# Reading a minibinder's interface, swap by swap

The starting design is a 64-residue helical minibinder that rests mainly through its second helix on a PBP domain-containing protein from Rheinheimera.

Target: MIKSAKILLLIFPSMLVYADNPPPPPLVVAHTAVAVERLSKSQLRSIYLKRQVIWPNGDKIKVYMLPAKSVTHQQFSQANLQMFPYQLEQTWQKLTFSGIGTPPVEVASAAHMLQLIQTTPGAIGYLPYGNEINNAKVIEIQP

Starting design: QDVEVRTPKEREIYALMKRRAAEKGVPLEQAAIDVLWDGWDANGDDLPPETRRAFAALFERISQ

Folding the sequences together gives this model.
């Protein structure tokens, strides 16, 4: 009877991939009358930096934000805009100081955000991932 | 769109805005934003005070 007590344990050299998928970015949402279905991240940045102020159909863009300290705003800024929150704030402070434009309007909660988007033609904003969306349009964000 | 111009600086800036609107085929309000950003980029994110006042005055009148 051959007893091989020394089976070489072959340790697979496979790296354990411990990275979970990051949470999906916040949903970008617009009023149903907004005639855009898709935006690149670059186009979304232009809207939030107030470089683009008119939709392609000529309607004014109404830009909303959640509180700057909110987790959702920080996720939106970094994942959807690919910007640090302070970079956005510097741009908006420049607009305010100049008296030439208006920063995005801050909305106190996701519930108020959805309500404003539903009732304001030309509105764009964002909501936490998994938020229920009704009577509003989800904008597909492309790289 | 007929916009009142009150100063030489406003006239200079308004002419840039109209030219931009014609060149890009965009509404005057969007062209005004484009000219503003060109000015900021050229001046390191700052504007001379007279230039800033002229933009603010013109923007207010364009938006009415």
């Amino acid at each position: 009877m051959i007893k091989s007590a020394k089976i070489l344990l072959l340790i697979f050299p496979s790296m354990l991939v411990y990275a979970d998928n990051p949470p999906p970015p916040p949903l970008v949402v617009a009023h149903t009358a907004v005639a855009v279905e898709r935006l690149s991240k670059s186009q979304l940045r232009s809207i939030y930096l107030k470089r683009q102020v008119i939709w392609p159909n000529g309607d004014k863009i109404k830009v909303y934000m959640l509180p700057a300290k909110s987790v959702t705003h920080q996720q939106f800024s970094q994942a959807n805009l690919q910007m640090f929150p302070y970079q956005l704030e510097q741009t908006w402070q420049k607009l305010t100081f100049s008296g030439i434009g208006t920063p995005p309007v801050e909305v106190a909660s996701a519930a108020h955000m959805l309500q404003l988007i539903q009732t304001t033609p030309g509105a764009i904003g964002y909501l936490p991932y998994g938020n229920e969306i009704n009577n509003a349009k989800v904008i597909e964000i492309q790289p | 769109q007929d916009v009142e111009v009150r100063t030489p600086k406003e006239r200079e800036i308004y002419a840039l805005m109209k030219r931009r609107a014609a060149e890009k085929g965009v509404p005057l309000e969007q062209a005004a934003i484009d000219v503003l950003w060109d000015g900021w980029d050229a001046n390191g994110d700052d504007l001379p005070p007279e230039t800033r006042r002229a933009f603010a005055a013109l923007f207010e009148r364009i938006s009415q």

The binder's helix 2 spans two parts of the target: a loop region carrying Arg51, Val53 and Lys60, and the stretch from Thr91 to Ile100. Helix 3 adds contacts with target Ser98 and Ile100. All structures and outcomes here are computed, and none was measured in a lab.

Each mutant is compared with the parent sequence, the best binder so far.

## 1. Trp40 to Gln

Trp40, in helix 2, lies against target Lys94, Leu95 and Ser98. What happens with a smaller, polar side chain?

Prediction: The swap diminishes binding. The mutant cannot be placed reliably on the target, perhaps because the broad ring helped seat the helix.

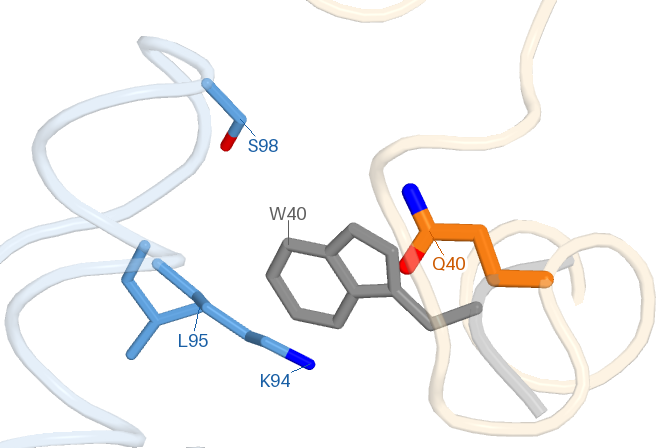
Trp40 to Gln, with the old side chain gray, the new one orange, and target Lys94, Leu95 and Ser98 blue. Each close-up shows one of several predicted models, with close polar atoms joined by dashes; the text goes by what most predictions agree on, which may be fewer bonds.

## 2. Ala56 to Leu

Ala56, in helix 3, only grazes target Ser98, Gly99 and Ile100. Does a longer side chain matter?

Prediction: Binding is essentially unchanged, and the parent sequence stays. Leucine settles against target Gly99 and Ile100, but the added contact brings no evident benefit.

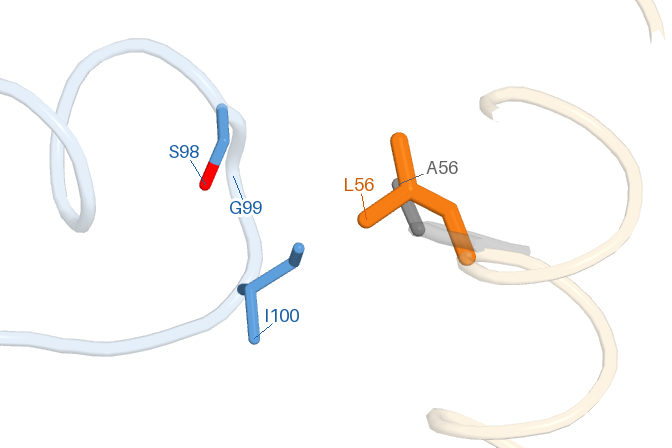
Ala56 to Leu beside target Ser98, Gly99 and Ile100.

## 3. Trp37 to Phe and Phe59 to Leu

Trp37, in helix 2, touches target Arg51, Thr91 and Lys94, while Phe59, in helix 3, meets target Ile100. What if both shrink?

Prediction: Binding gets a large boost, and both swaps are carried forward. Phe37 lies against target Lys50 and Arg51, while Leu59 hardly reaches target Ile100. The smaller ring may fit the loop better, though neither swap can be credited alone.

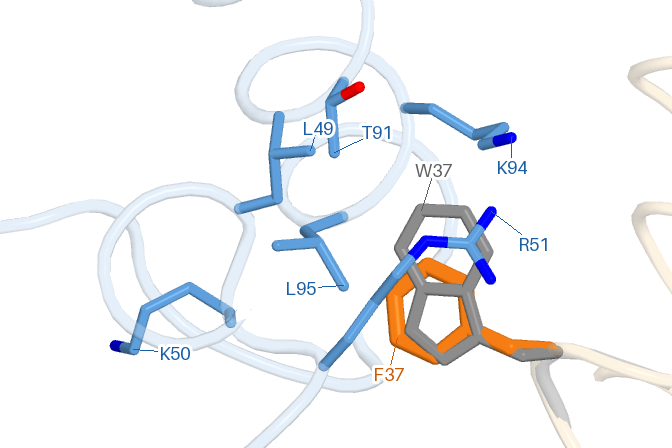
Trp37 to Phe among target Leu49, Lys50, Arg51, Thr91, Lys94 and Leu95.

## 4. Gln30 to Asp

From helix 2, Gln30 hydrogen-bonds to the backbone of target Arg51, Val53 and Ile54. How does aspartate compare?

Prediction: It sharply diminishes binding, and no dependable arrangement emerges. Aspartate is shorter and cannot donate hydrogen bonds to backbone carbonyls, which probably breaks this anchor.

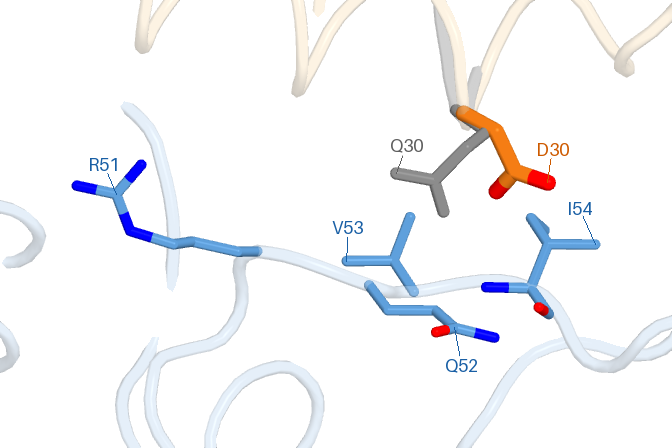
Gln30 to Asp, overlaid on the parent's pose, with target Arg51, Gln52, Val53 and Ile54.

## 5. Leu36 to Thr and Trp40 to Gln

Both helix 2 residues touch target Ile100, and Trp40 also meets target Lys94, Leu95 and Ser98. What does a more polar pair do?

Prediction: Binding is greatly diminished. Both new side chains reach only target Ile100. The lost ring is a likely contributor, since Gln40 also fared poorly alone.

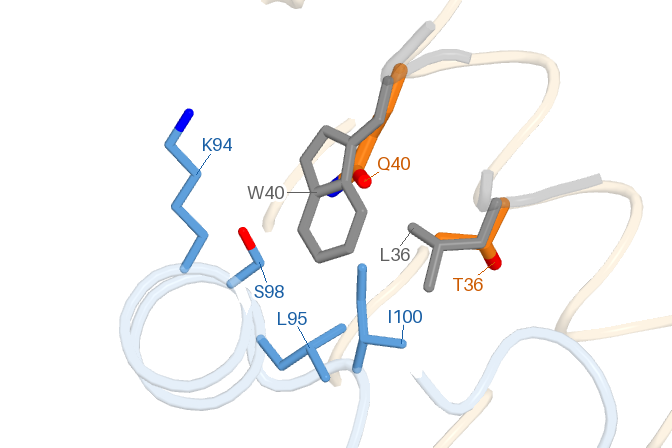
Leu36 to Thr and Trp40 to Gln near target Lys94, Leu95, Ser98 and Ile100.

## 6. Asp45 to Glu and Arg52 to Thr

Asp45, in a binder loop, forms a salt bridge with target Lys94, and Arg52, in helix 3, touches target Ser98. What follows from lengthening one and shortening the other?

Prediction: Binding holds about level, so neither swap is kept. Glu45 preserves the bridge and Thr52 still meets target Ser98, which may explain the tie.

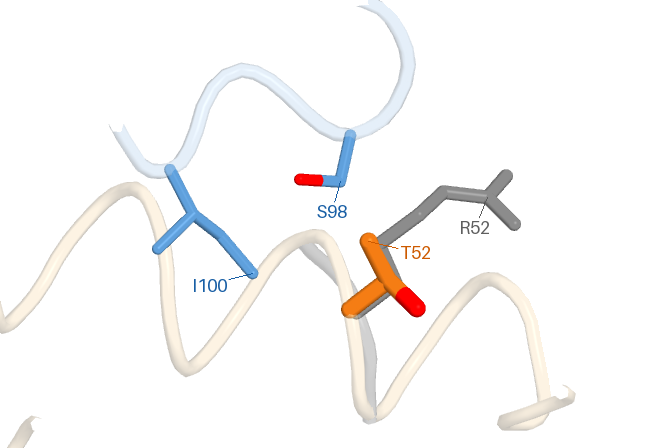
Arg52 to Thr beside target Ser98 and Ile100.

## 7. Pro27 to Leu

Pro27, in the loop before helix 2, brushes target Ile54. How does a more flexible hydrophobic residue fare?

Prediction: Leucine diminishes binding. It reaches target Gly58, but proline's rigidity may matter more for positioning the helix.

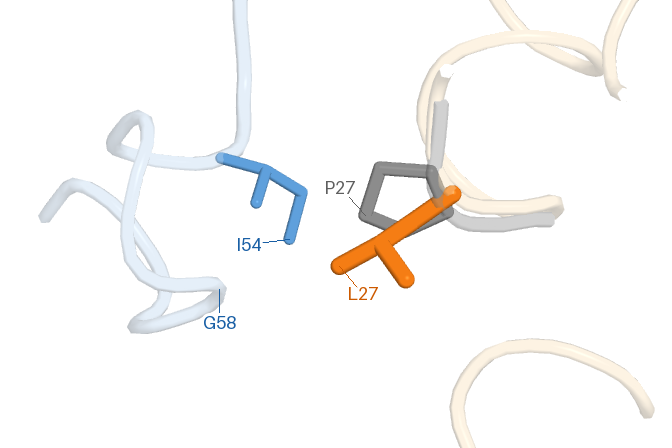
Pro27 to Leu near target Ile54 and Gly58.

## 8. Ile33 to Thr

Ile33, in helix 2, rests on target Arg51 and Val53. What does a smaller branched residue with a hydroxyl do?

Prediction: Threonine boosts binding and joins the parent sequence. It touches the same residues, so the contacts do not explain the gain.

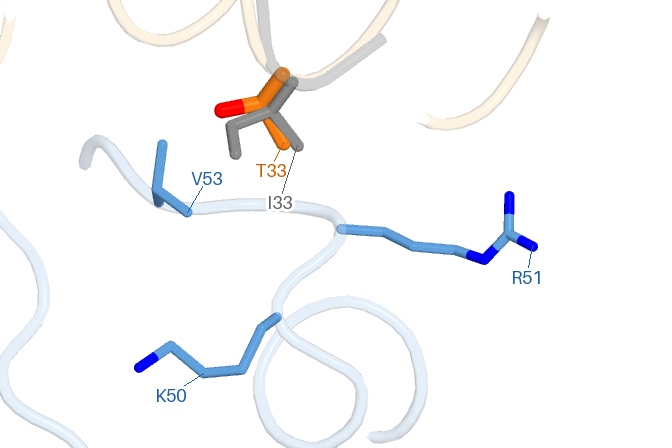
Ile33 to Thr with target Lys50, Arg51 and Val53.

## 9. Trp40 to Phe

Trp40 now contacts target Lys94, Leu95 and Ile100. Does the size of its aromatic ring matter?

Prediction: The smaller ring diminishes binding. Phe40 retains only target Lys94, suggesting that tryptophan's breadth is needed to span this patch.

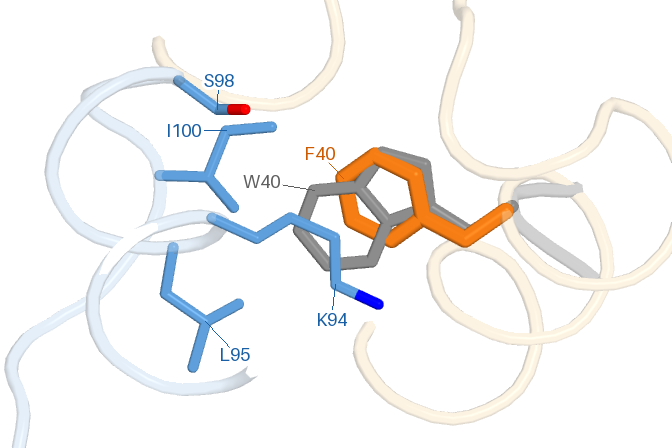
Trp40 to Phe beside target Lys94, Leu95, Ser98 and Ile100.

## 10. Trp40 to Met

What if flexible, hydrophobic methionine takes Trp40's place against target Lys94, Leu95 and Ile100?

Prediction: Binding is again diminished. Met40 finds no lasting contact, so hydrophobic character alone seems insufficient.

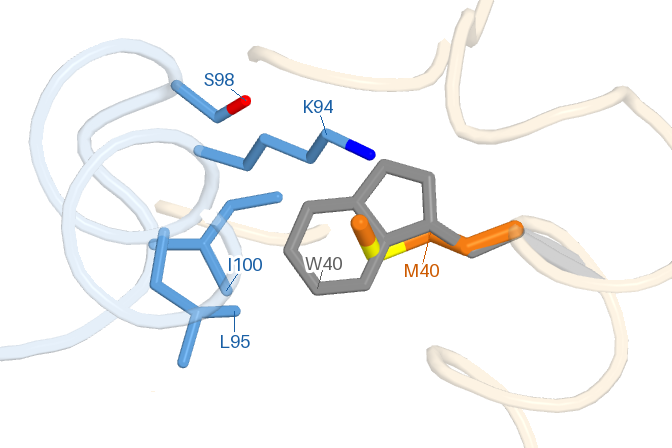
Trp40 to Met beside target Lys94, Leu95, Ser98 and Ile100.

## 11. Asp45 to Phe and Ala56 to Val

Asp45 pairs with target Lys94, and Ala56 now touches target Ile100. What comes of adding hydrophobic bulk at both?

Prediction: Together the swaps diminish binding. Each keeps its neighbour, but phenylalanine cannot form the salt bridge. That loss or crowding by valine could be responsible, and this mutant cannot separate them.

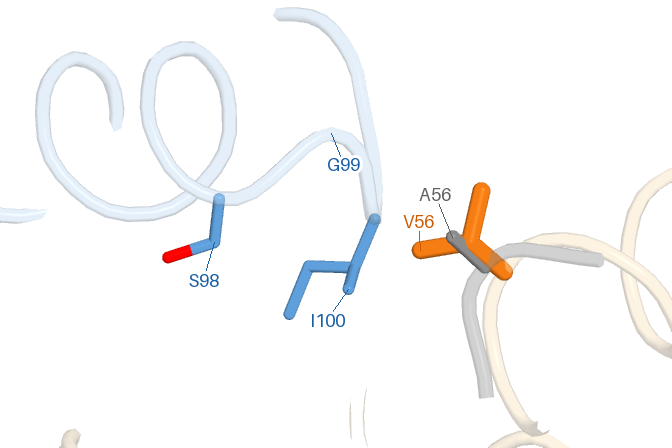
Ala56 to Val near target Ser98, Gly99 and Ile100.

## 12. Ala22 to Glu and Trp40 to Phe

Ala22, in helix 1, has no regular partner, while Trp40 meets target Lys94, Leu95 and Ile100. How does an added charge combine with the smaller ring?

Prediction: The pair diminishes binding. Glu22 makes no stable contact and Phe40 again holds only target Lys94, so the ring change probably accounts for the result.

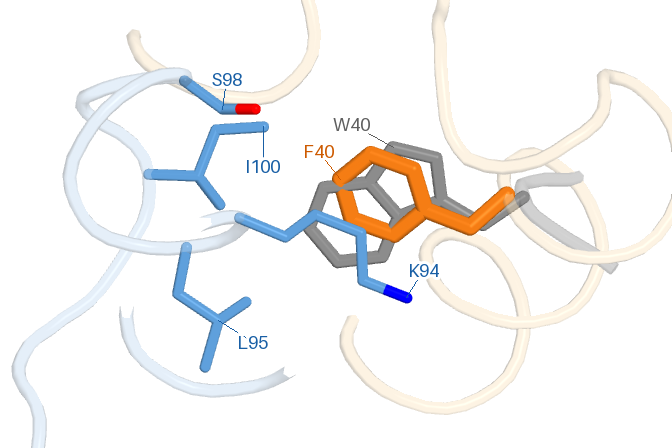
Trp40 to Phe with target Lys94, Leu95, Ser98 and Ile100.

## 13. Leu36 to Val

Leu36 leans on target Ile100. What happens when it shortens but stays hydrophobic?

Prediction: Binding is boosted, and valine is carried forward. It keeps target Ile100, while binder Pro27, Glu29 and Phe37 gain contacts with target Ile54, Val53 and Leu95, respectively. The helix may settle closer, although binder Asp45 loses its salt bridge.

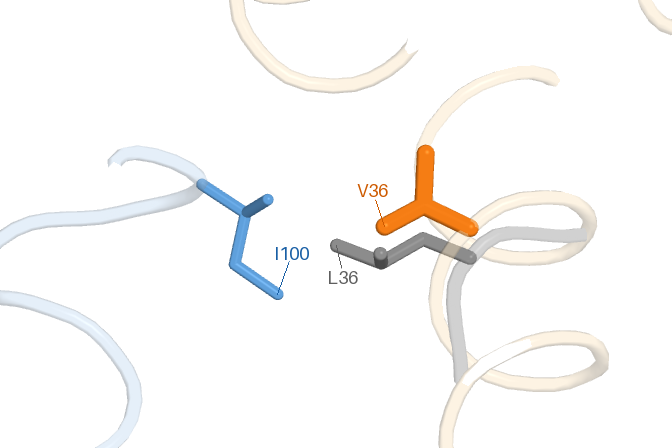
Leu36 to Val beside target Ile100.

## 14. Glu29 to Phe

Glu29, early in helix 2, lies along target Val53 and Ile54 and forms a salt bridge with target Lys60. How does an uncharged ring do here?

Prediction: It diminishes binding severely, leaving the binder's placement uncertain. Lost charge pairing, extra bulk or both may be the cause.

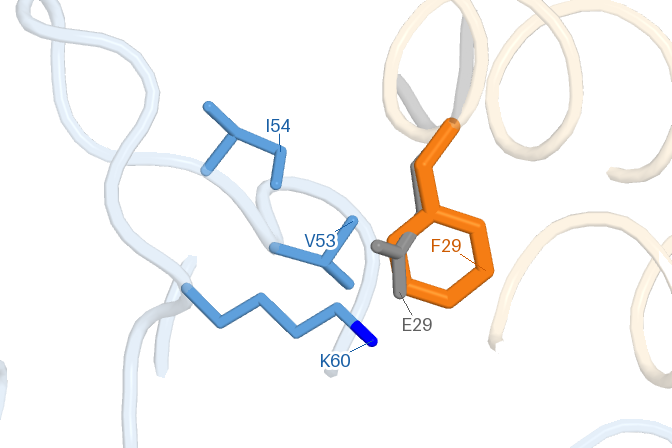
Glu29 to Phe near target Val53, Ile54 and Lys60.

## 15. Phe37 to Leu

Phe37 sits among target Lys50, Arg51 and Leu95. What if this position shrinks again?

Prediction: Binding diminishes steeply, and the mutant has no convincing bound position. A flat ring probably fits against these long side chains better than leucine does.

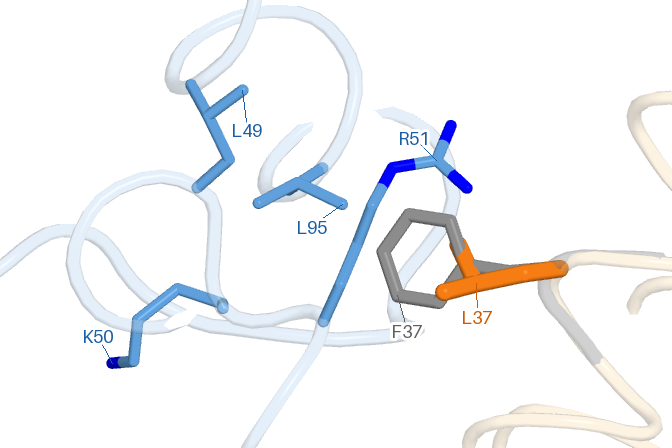
Phe37 to Leu, overlaid on the parent's pose, with target Leu49, Lys50, Arg51 and Leu95.

## 16. Phe37 to Tyr and Trp40 to Lys

Phe37 has those same neighbours, and Trp40 now covers target Ser98 and Ile100. What do a hydroxyl and a positive charge bring?

Prediction: The combination greatly diminishes binding. Tyr37 keeps the ring's contacts and hydrogen-bonds to the backbone of target Leu49, but Lys40 engages nothing consistently. Earlier mutants make the lost tryptophan a likely cause, while tyrosine's own effect is unknown.

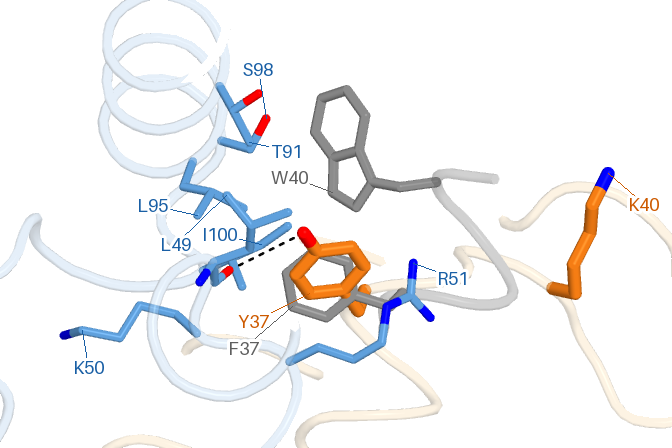
Phe37 to Tyr and Trp40 to Lys among target Leu49, Lys50, Arg51, Leu95, Ser98 and Ile100.

## What this target wants

The best design is mutant 13, which combines Ile33 to Thr, Leu36 to Val, Trp37 to Phe and Phe59 to Leu. It is predicted to bind far better than the start, with a confidently modelled interface.

Final design: QDVEVRTPKEREIYALMKRRAAEKGVPLEQAATDVVFDGWDANGDDLPPETRRAFAALLERISQ

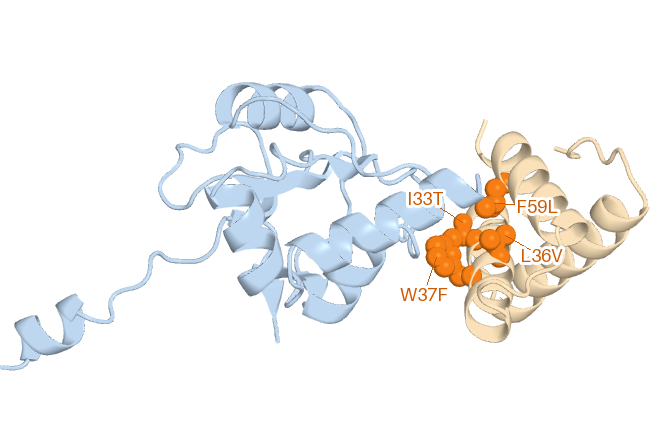
The final complex, with the target pale blue, the binder pale orange and the changed side chains as orange spheres.

The predictions favor an interface carried by the binder's helix 2. Toward the target loop, they favor an acid at position 29 to pair with target Lys60, glutamine at 30 for backbone hydrogen bonds, and a phenyl ring at 37. Compact branched residues suit positions 33 and 36, threonine and valine respectively. At 40, beside target Ser98 and Ile100, tryptophan is preferred over every alternative tried.

They argue against replacing that tryptophan or the binder's Pro27, and against phenylalanine at 29, aspartate at 30 or leucine at 37. Extra contact alone, as with leucine at 27 or 56, is no assurance of better predicted binding.